Substitutions in a nanobody directed at a DnaB-like helicase domain

The target was a DnaB-like helicase N-terminal domain-containing protein from Gammaproteobacteria. Its binding site combined helical surfaces with neighboring loops, including a stretch near the N-terminus.

Target sequence: MSASPLESMPNSLSAEQAVLGGLMLDNCRWDEVADRIVADDFYTSAHREIFSEMERLLSHGKPIDLITLAEALEQNGKLERAGGFAYLAEMSKNTPSAANICAYADIVRERAVVREMISVANEIAEAGYAQDGRGSNELLDMAC

Starting nanobody (VHH) sequence: EVQLVESGGGLVQAGGSLRLSCVASGITISDLMLAWYRQPPGNERDWVATIIGDSTIYADSVKGRFTVSRDNAKNTLYLQMNSLEPEDTATYYCWDSDNDIWGQGTLVTVSS

Modelled complex:
Amino acid sequence: MSASPLESMPNSLSAEQAVLGGLMLDNCRWDEVADRIVADDFYTSAHREIFSEMERLLSHGKPIDLITLAEALEQNGKLERAGGFAYLAEMSKNTPSAANICAYADIVRERAVVREMISVANEIAEAGYAQDGRGSNELLDMAC
Amino acid sequence: EVQLVESGGGLVQAGGSLRLSCVASGITISDLMLAWYRQPPGNERDWVATIIGDSTIYADSVKGRFTVSRDNAKNTLYLQMNSLEPEDTATYYCWDSDNDIWGQGTLVTVSS
Repeated sequence: MSASPLESMPNSLSAEQAVLGGLMLDNCRWDEVADRIVADDFYTSAHREIFSEMERLLSHGKPIDLITLAEALEQNGKLERAGGFAYLAEMSKNTPSAANICAYADIVRERAVVREMISVANEIAEAGYAQDGRGSNELLDMAC
Repeated sequence: EVQLVESGGGLVQAGGSLRLSCVASGITISDLMLAWYRQPPGNERDWVATIIGDSTIYADSVKGRFTVSRDNAKNTLYLQMNSLEPEDTATYYCWDSDNDIWGQGTLVTVSS
């Protein structure tokens, strides 16, 4: 049993944009954000690519801004997949402050956790319908 | 099995309007990053517009004339093109950057 093709999994793209834009504004917030989320917590592949590149640069002590991030993504052949320079610029422009960045990171993480819970629930439902040799105790263990 | 299918292209006089559609199947397009690109005859593919969530961005050459939108109920991406000029003549493609899937394209010809 799967979700309707016309509905998307839980996400907050605005929170994701605020985290990524905030990191461009204030690189010093990296450690706080990295303690809360990983690249796979982002909903779109563009945001995962951006965060991964920030992680690579910032974890090696290389500061980032709009120009250096876009150049790094271009060197890896990922700039278009990350939305192009125009998107990075728009995201930076629309992020006025990093003050609440940790709250936004917590939202990103929470939505990723809910997506994982939905995925597990679908696996349990499929296993129950398929009757693939699992007893009720095994199915309950999947729920944990 | 994931497909994007563009339609709505055709011949139009300068100053006219067209609306392009990009119908997705095999994926739900809500909240994805989707884009329109165009390839003028004999030239490289150019970025036109992007939509992600509620955010839209446009190339300078089309800003104010083109509007990208998404109808989640129909799983369809739209490009409304107004005030068309001959330099807008191109094959228009939709692109799903999350799955790296391109449509087949729809030809728009703007006559002077």

All structures and binding changes described here came from a structure prediction model's assessment of each variant, not from experiment. Residues are numbered sequentially along each chain, without an antibody numbering scheme.

In the starting complex, the binder's CDR1 lay along target L6, S8, N11 and Y43, its CDR2 met the surface around target Y87, and its CDR3 reached target T44, S45, E80 and R81. Every substitution below was made in the binder, and each design was built on and compared with the reference, the best design up to that point.

Design 1. I57L altered a CDR2 isoleucine that rested against target A86, Y87 and E90. With this substitution, predicted affinity fell, and the starting design remained the reference. Leucine reached the same residues, but binder I52 lost contact with target T44. Isoleucine branches closer to the backbone than leucine does, and that shape may have fitted this surface better.

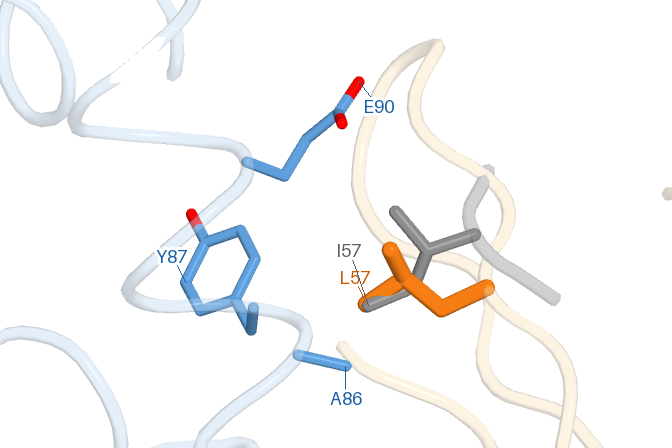
I57L beside target A86, Y87 and E90, with the old side chain in gray, the new one in orange and target residues in blue. These views use one predicted model apiece and draw its polar contacts as dashes; a bond that most other predictions lack is treated as absent in the text.

Design 2. I52K replaced a CDR2 side chain lying against target T44 and Y87. Compared with the reference, it produced far looser predicted binding and was discarded. No reliable binding arrangement emerged. Lysine probably brought a charge into a partly enclosed space suited to a nonpolar group.

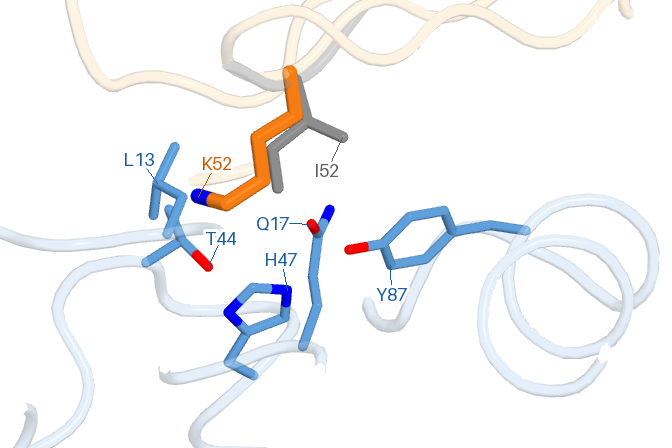
I52K laid onto the earlier design's pose, with target L13, Q17, T44, H47 and Y87.

Design 3. S30F changed a CDR1 serine that hydrogen-bonded to target S8. The variant was predicted to bind more weakly than the reference and was dropped. Phenylalanine touched target P5 and S8 but could not form the side-chain hydrogen bond, and its large ring may have been awkward against this loop.

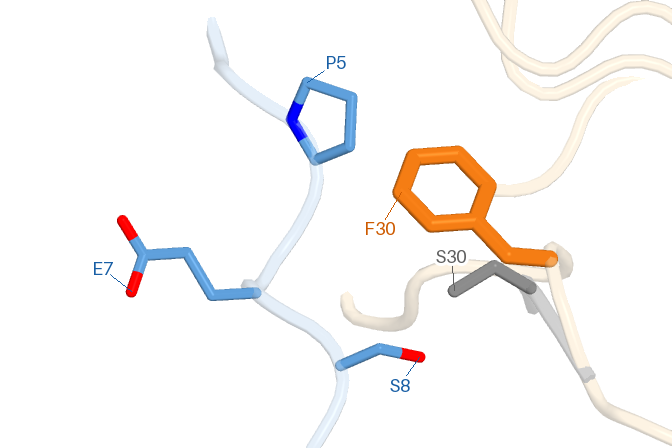
S30F near target P5, E7 and S8.

Design 4. S30N, D31L and G53A were made together. Binder S30 had bonded to target S8, D31 had bonded to target S8 and N11 while touching Y43, and G53 had only grazed target L13. Introducing the set sharply lowered predicted binding, so the reference stood. The complex could not be modelled with confidence. Losing the aspartate's hydrogen bonds was a plausible cause, but the substitutions were not tested separately.

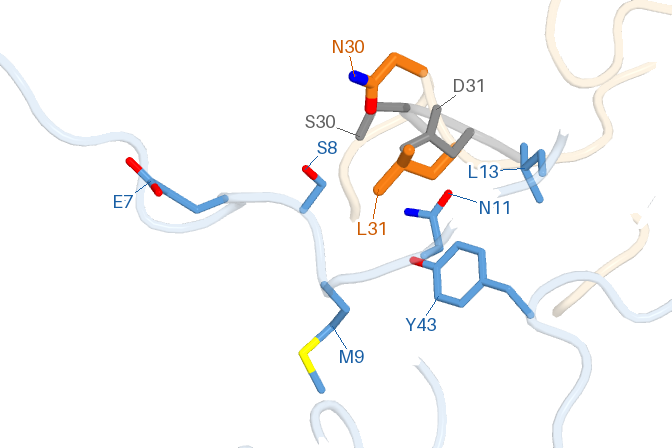
D31L and S30N with target E7, S8, M9, N11, L13 and Y43.

Design 5. S97L modified a CDR3 residue whose backbone hydrogen-bonded to target R81. Predicted affinity rose, and this design became the reference. The backbone at 97 now bonded to target S45 as well, while binder I52 shifted from target T44 to L13 and binder M33 left target A46. Since the leucine side chain gained no clear contact, it may have helped by adjusting the loop's position.

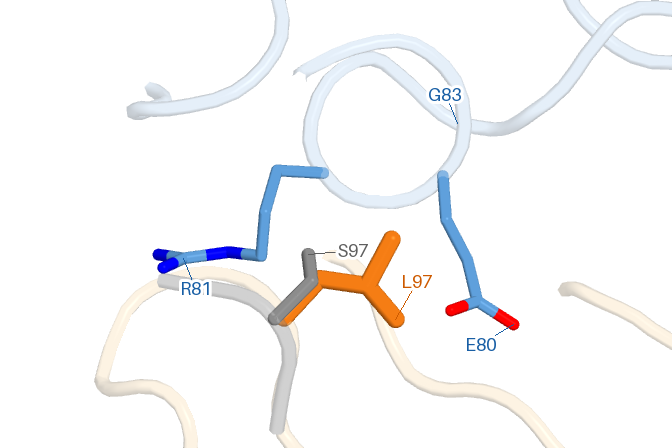
S97L near target E80, R81 and G83.

Design 6. T28S removed a methyl group from a CDR1 threonine that bonded to the backbone of target P5. It produced about the same predicted binding as the reference and was not kept. Serine bonded instead to the backbone of target L6 and touched L6 and E7, and binder I52 regained target T44. Either small hydroxyl side chain apparently served here.

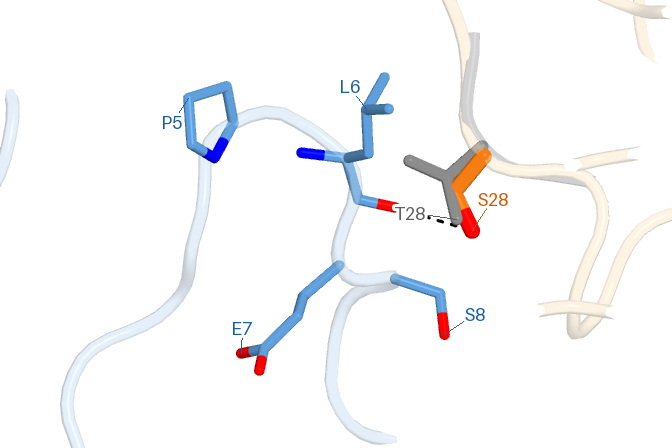
T28S alongside target P5, L6, E7 and S8.

Design 7. L97F enlarged the CDR3 residue whose backbone bonded to target S45 and R81. Against the reference, the variant was expected to bind more weakly, and leucine stayed. The backbone bonds survived, but the ring settled against target G83, while binder M33 lost G83 and regained target A46. Phenylalanine probably crowded its neighbor.

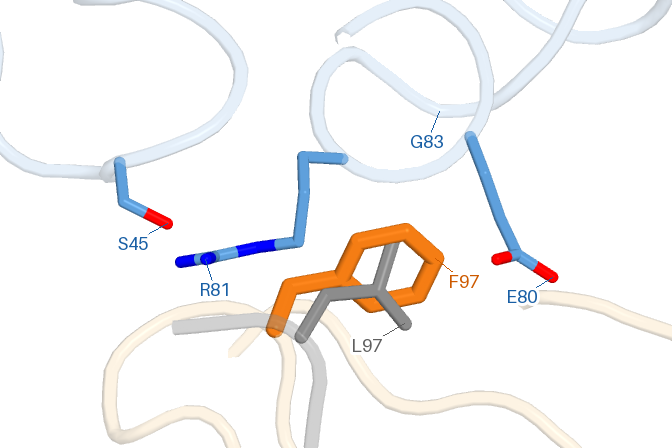
L97F among target S45, E80, R81 and G83.

Design 8. S30R, M33R and I57V altered the binder's hydrogen bond to target S8, its methionine contact with target G83 and Y87, and its isoleucine contact with target A86, Y87 and E90, respectively. Together they greatly lowered predicted binding, and none was carried forward. No dependable complex was obtained. A bulky, charged arginine at the largely nonpolar contact of position 33 was a reasonable suspect, though unproven.

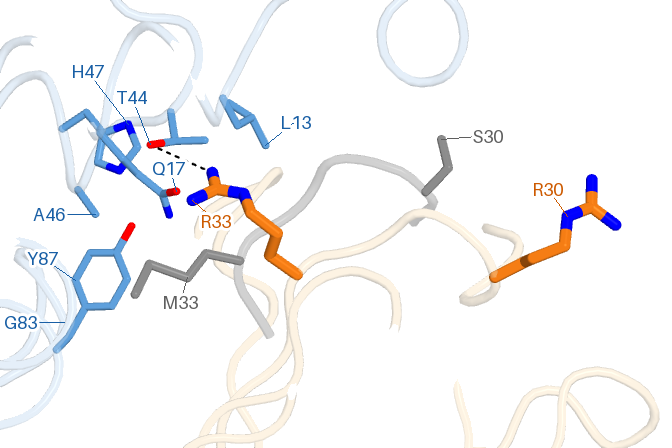
M33R and S30R with target L13, Q17, T44, A46, H47, G83 and Y87.

Design 9. D31N, M33I and W95R were combined. Binder D31 had engaged target S8, N11 and Y43, M33 had met target G83 and Y87, and W95 had lain against target E80 and R81. Predicted affinity fell steeply, and the reference was retained. The binder's placement became uncertain. Arginine at 95 would remove a broad aromatic surface and put positive charge beside target R81, but either of the other substitutions could have contributed.

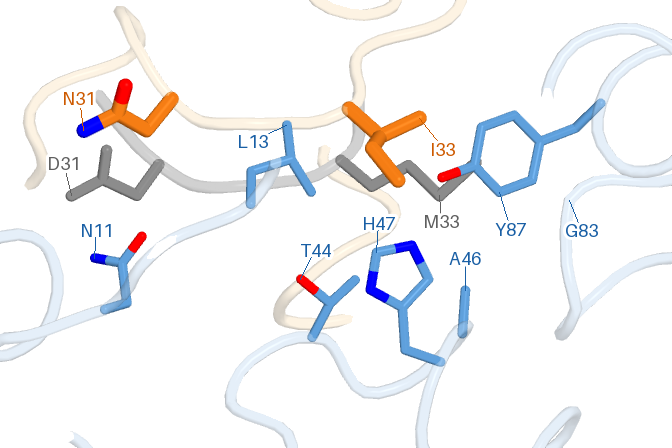
D31N and M33I with target N11, L13, T44, A46, H47, G83 and Y87.

Design 10. S55T added a methyl group to a CDR2 serine that only brushed target Q17. It produced tighter predicted binding and gave a new reference, carrying S97L and S55T. Threonine hydrogen-bonded to target Q17 and leaned against Y87, while binder I52 moved from target L13 back to T44. The methyl group likely supplied nonpolar contact and helped orient the hydroxyl.

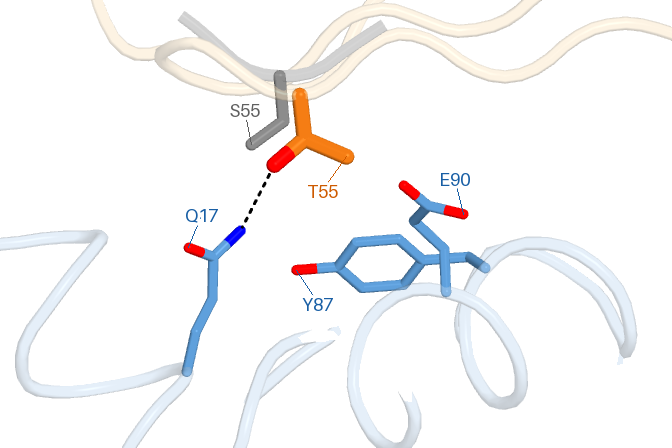
S55T with target Q17, Y87 and E90.

Design 11. D100T replaced a CDR3 aspartate that lay against target R81 and formed a salt bridge with it. The variant was predicted to bind far more weakly than the reference and was rejected. The model found no convincing way to seat it. Neutral threonine cannot form a salt bridge, which suggested that this charge pair anchored the interface.

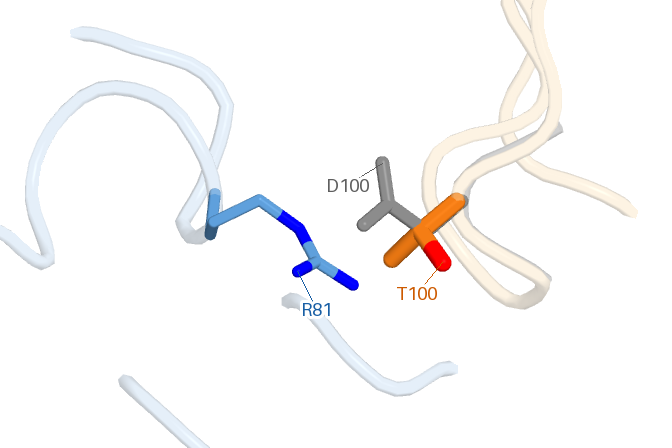
D100T laid onto the earlier design's pose, with target R81.

Design 12. D100E lengthened the same partner of target R81 by a methylene group. Introducing it lowered predicted binding, so aspartate stayed. The salt bridge persisted, but neither E100 nor binder W95 fitted closely against R81 any longer. Charge apparently was not sufficient, and the shorter aspartate probably held the arginine in a better position.

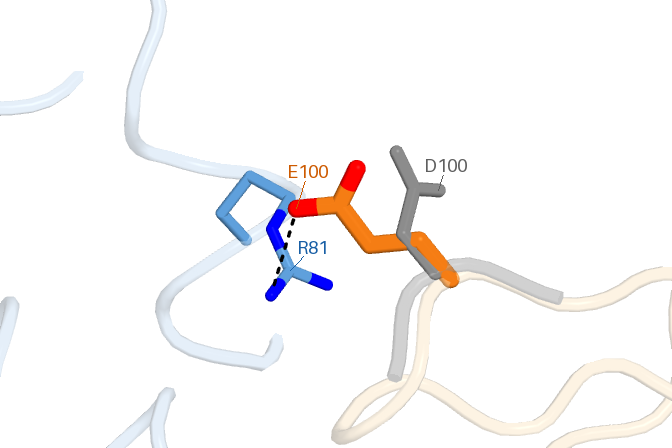
D100E facing target R81.

Design 13. I27L changed a CDR1 residue with no consistent target contact. Predicted affinity held roughly steady, and the reference was unchanged. Leucine skimmed target P5 and L6, while the contacts of binder T28 with target E7, binder S30 with target S8, and binder T55 with target Y87 lapsed. None of these seemed indispensable.

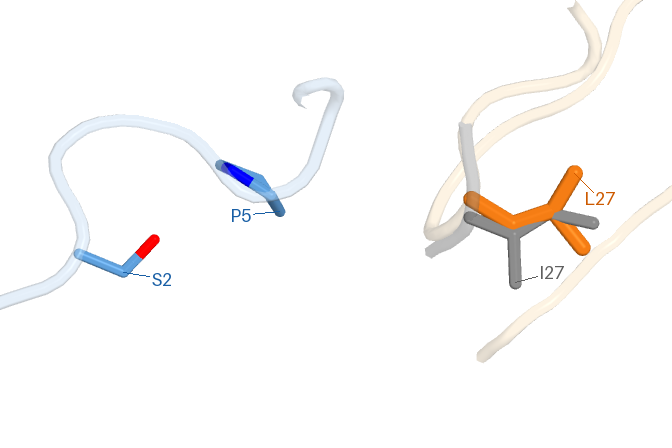
I27L near target S2 and P5.

Design 14. T28D replaced a threonine that, in the current reference, touched target L6, E7 and S8 and bonded to the backbone of E7. It produced essentially equivalent predicted binding and was set aside. Aspartate still touched target L6 and E7 and bonded to the backbone of S8, while binder S30 and T55 lost target S8 and Y87, respectively. This loop seemed to offer interchangeable hydrogen-bond partners.

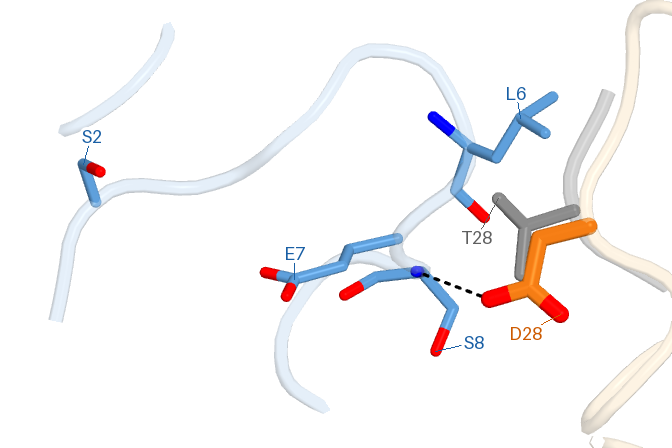
T28D alongside target S2, L6, E7 and S8.

Design 15. I27F placed an aromatic ring at the CDR1 position that lacked a stable target contact. Variant and reference were predicted to bind about equally, and isoleucine was retained. Phenylalanine also found no lasting partner, consistent with a position outside the working interface.

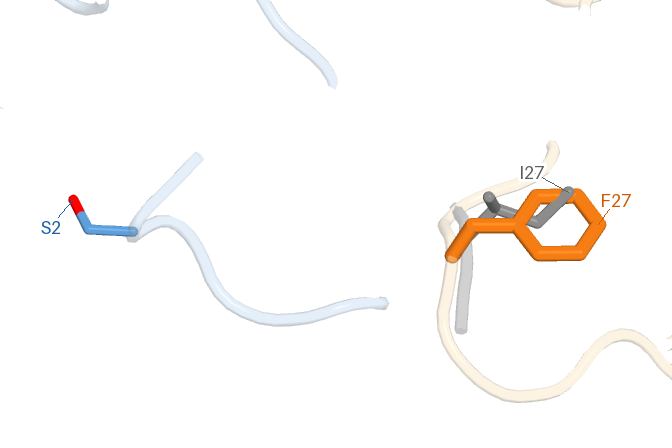
I27F with target S2.

Design 16. G26E put an acidic side chain on a CDR1 glycine that had no regular contact with the target. Introducing it left predicted binding largely intact, and it was not adopted. Glutamate just reached target L6, and binder S30 lost its bond to target S8. The new charge probably remained in solvent.

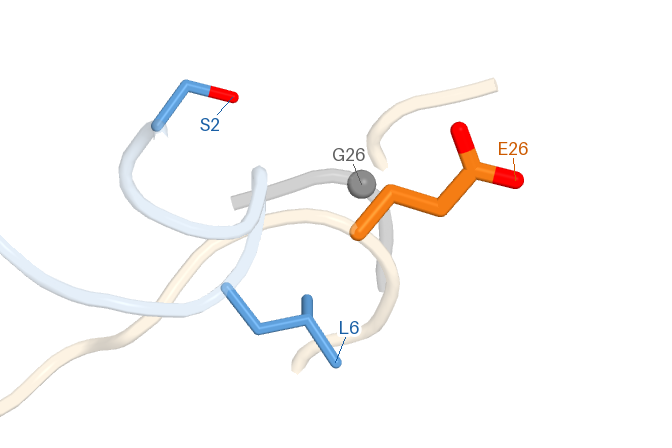
G26E near target S2 and L6.

Design 17. T28S, I57V and L97N were made together. Binder T28 had contacted target L6, E7 and S8, I57 had rested on target A86, Y87 and E90, and L97 had bonded through its backbone to target S45 and R81. Predicted affinity rose, and all were carried into a new reference. S28 bonded to target L6 and S8, and V57 preserved the isoleucine's contacts. N97 kept the backbone bonds, nestled against target R81 and added side-chain hydrogen bonds to S45 and R81, although binder D98 lost its bond to the S45 side chain. The asparagine's polar network was an attractive explanation, since T28S alone had made little difference earlier, but no design isolated it.

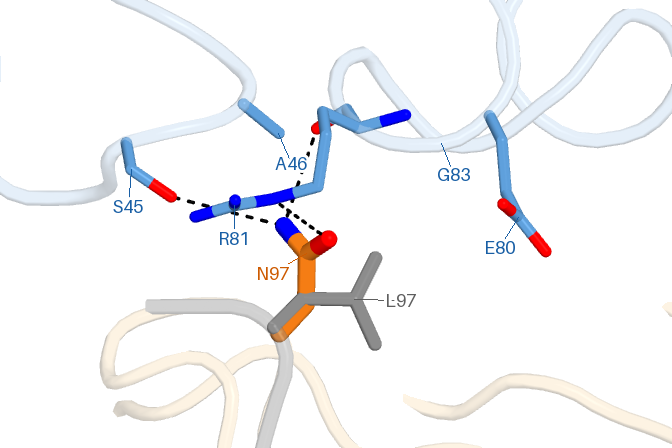
L97N among target S45, A46, E80, R81 and G83.

Design 18. D98E extended a CDR3 aspartate that touched target T44 and bonded to the backbone of target S45. It produced predicted binding comparable to that of the reference and was not kept. Glutamate added a hydrogen bond to the S45 side chain and a salt bridge with target R48, but it left T44, as did binder I52, and binder N97 lost a bond to target R81. Gains and losses probably cancelled.

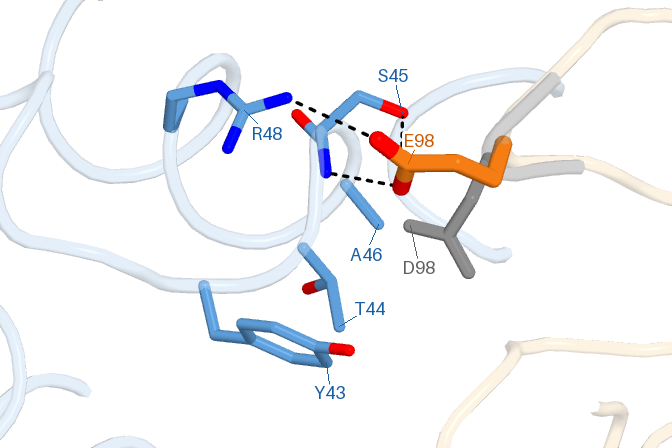
D98E with target Y43, T44, S45, A46 and R48.

The best design overall was design 17, which differed from the start by T28S, S55T, I57V and S97N. It was predicted to bind far better than the starting nanobody, and its interface was modelled with confidence.

Final nanobody sequence: EVQLVESGGGLVQAGGSLRLSCVASGISISDLMLAWYRQPPGNERDWVATIIGDTTVYADSVKGRFTVSRDNAKNTLYLQMNSLEPEDTATYYCWDNDNDIWGQGTLVTVSS

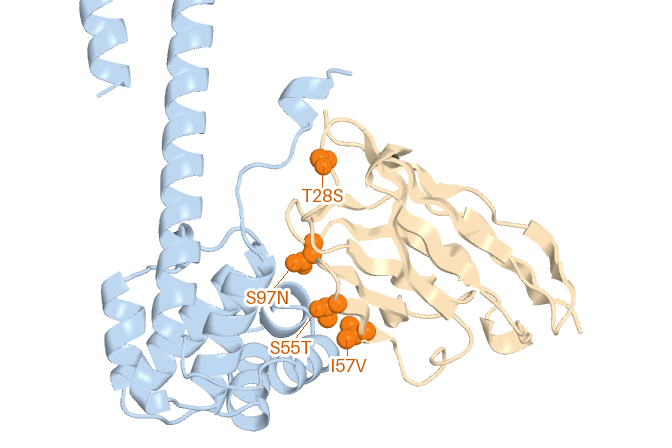
The final complex, with the target in pale blue, the binder in pale orange and side chains that differ from the start as orange spheres.

The predictions favored a binder that surrounded target R81 with a short acidic side chain at 100, supported by W95 and by backbone hydrogen bonds from 97. Leucine at 97 improved on serine, and asparagine featured in the best combination. Around target Y87, they favored nonpolar I52, threonine at 55 to reach target Q17, and a beta-branched isoleucine or valine at 57. Binder D31, bonded to target S8 and N11, and M33, against target G83 and Y87, appeared worth preserving along with W95, although these were changed only in combinations. The framework's Y37 and W47, which met target E80 and A86, went untested. Positions 26 to 28 tolerated the substitutions tried, and 98 accepted either acidic residue. The predictions argued against lysine at 52, leucine at 57, phenylalanine at 30 or 97, and neutralizing or lengthening the aspartate at 100.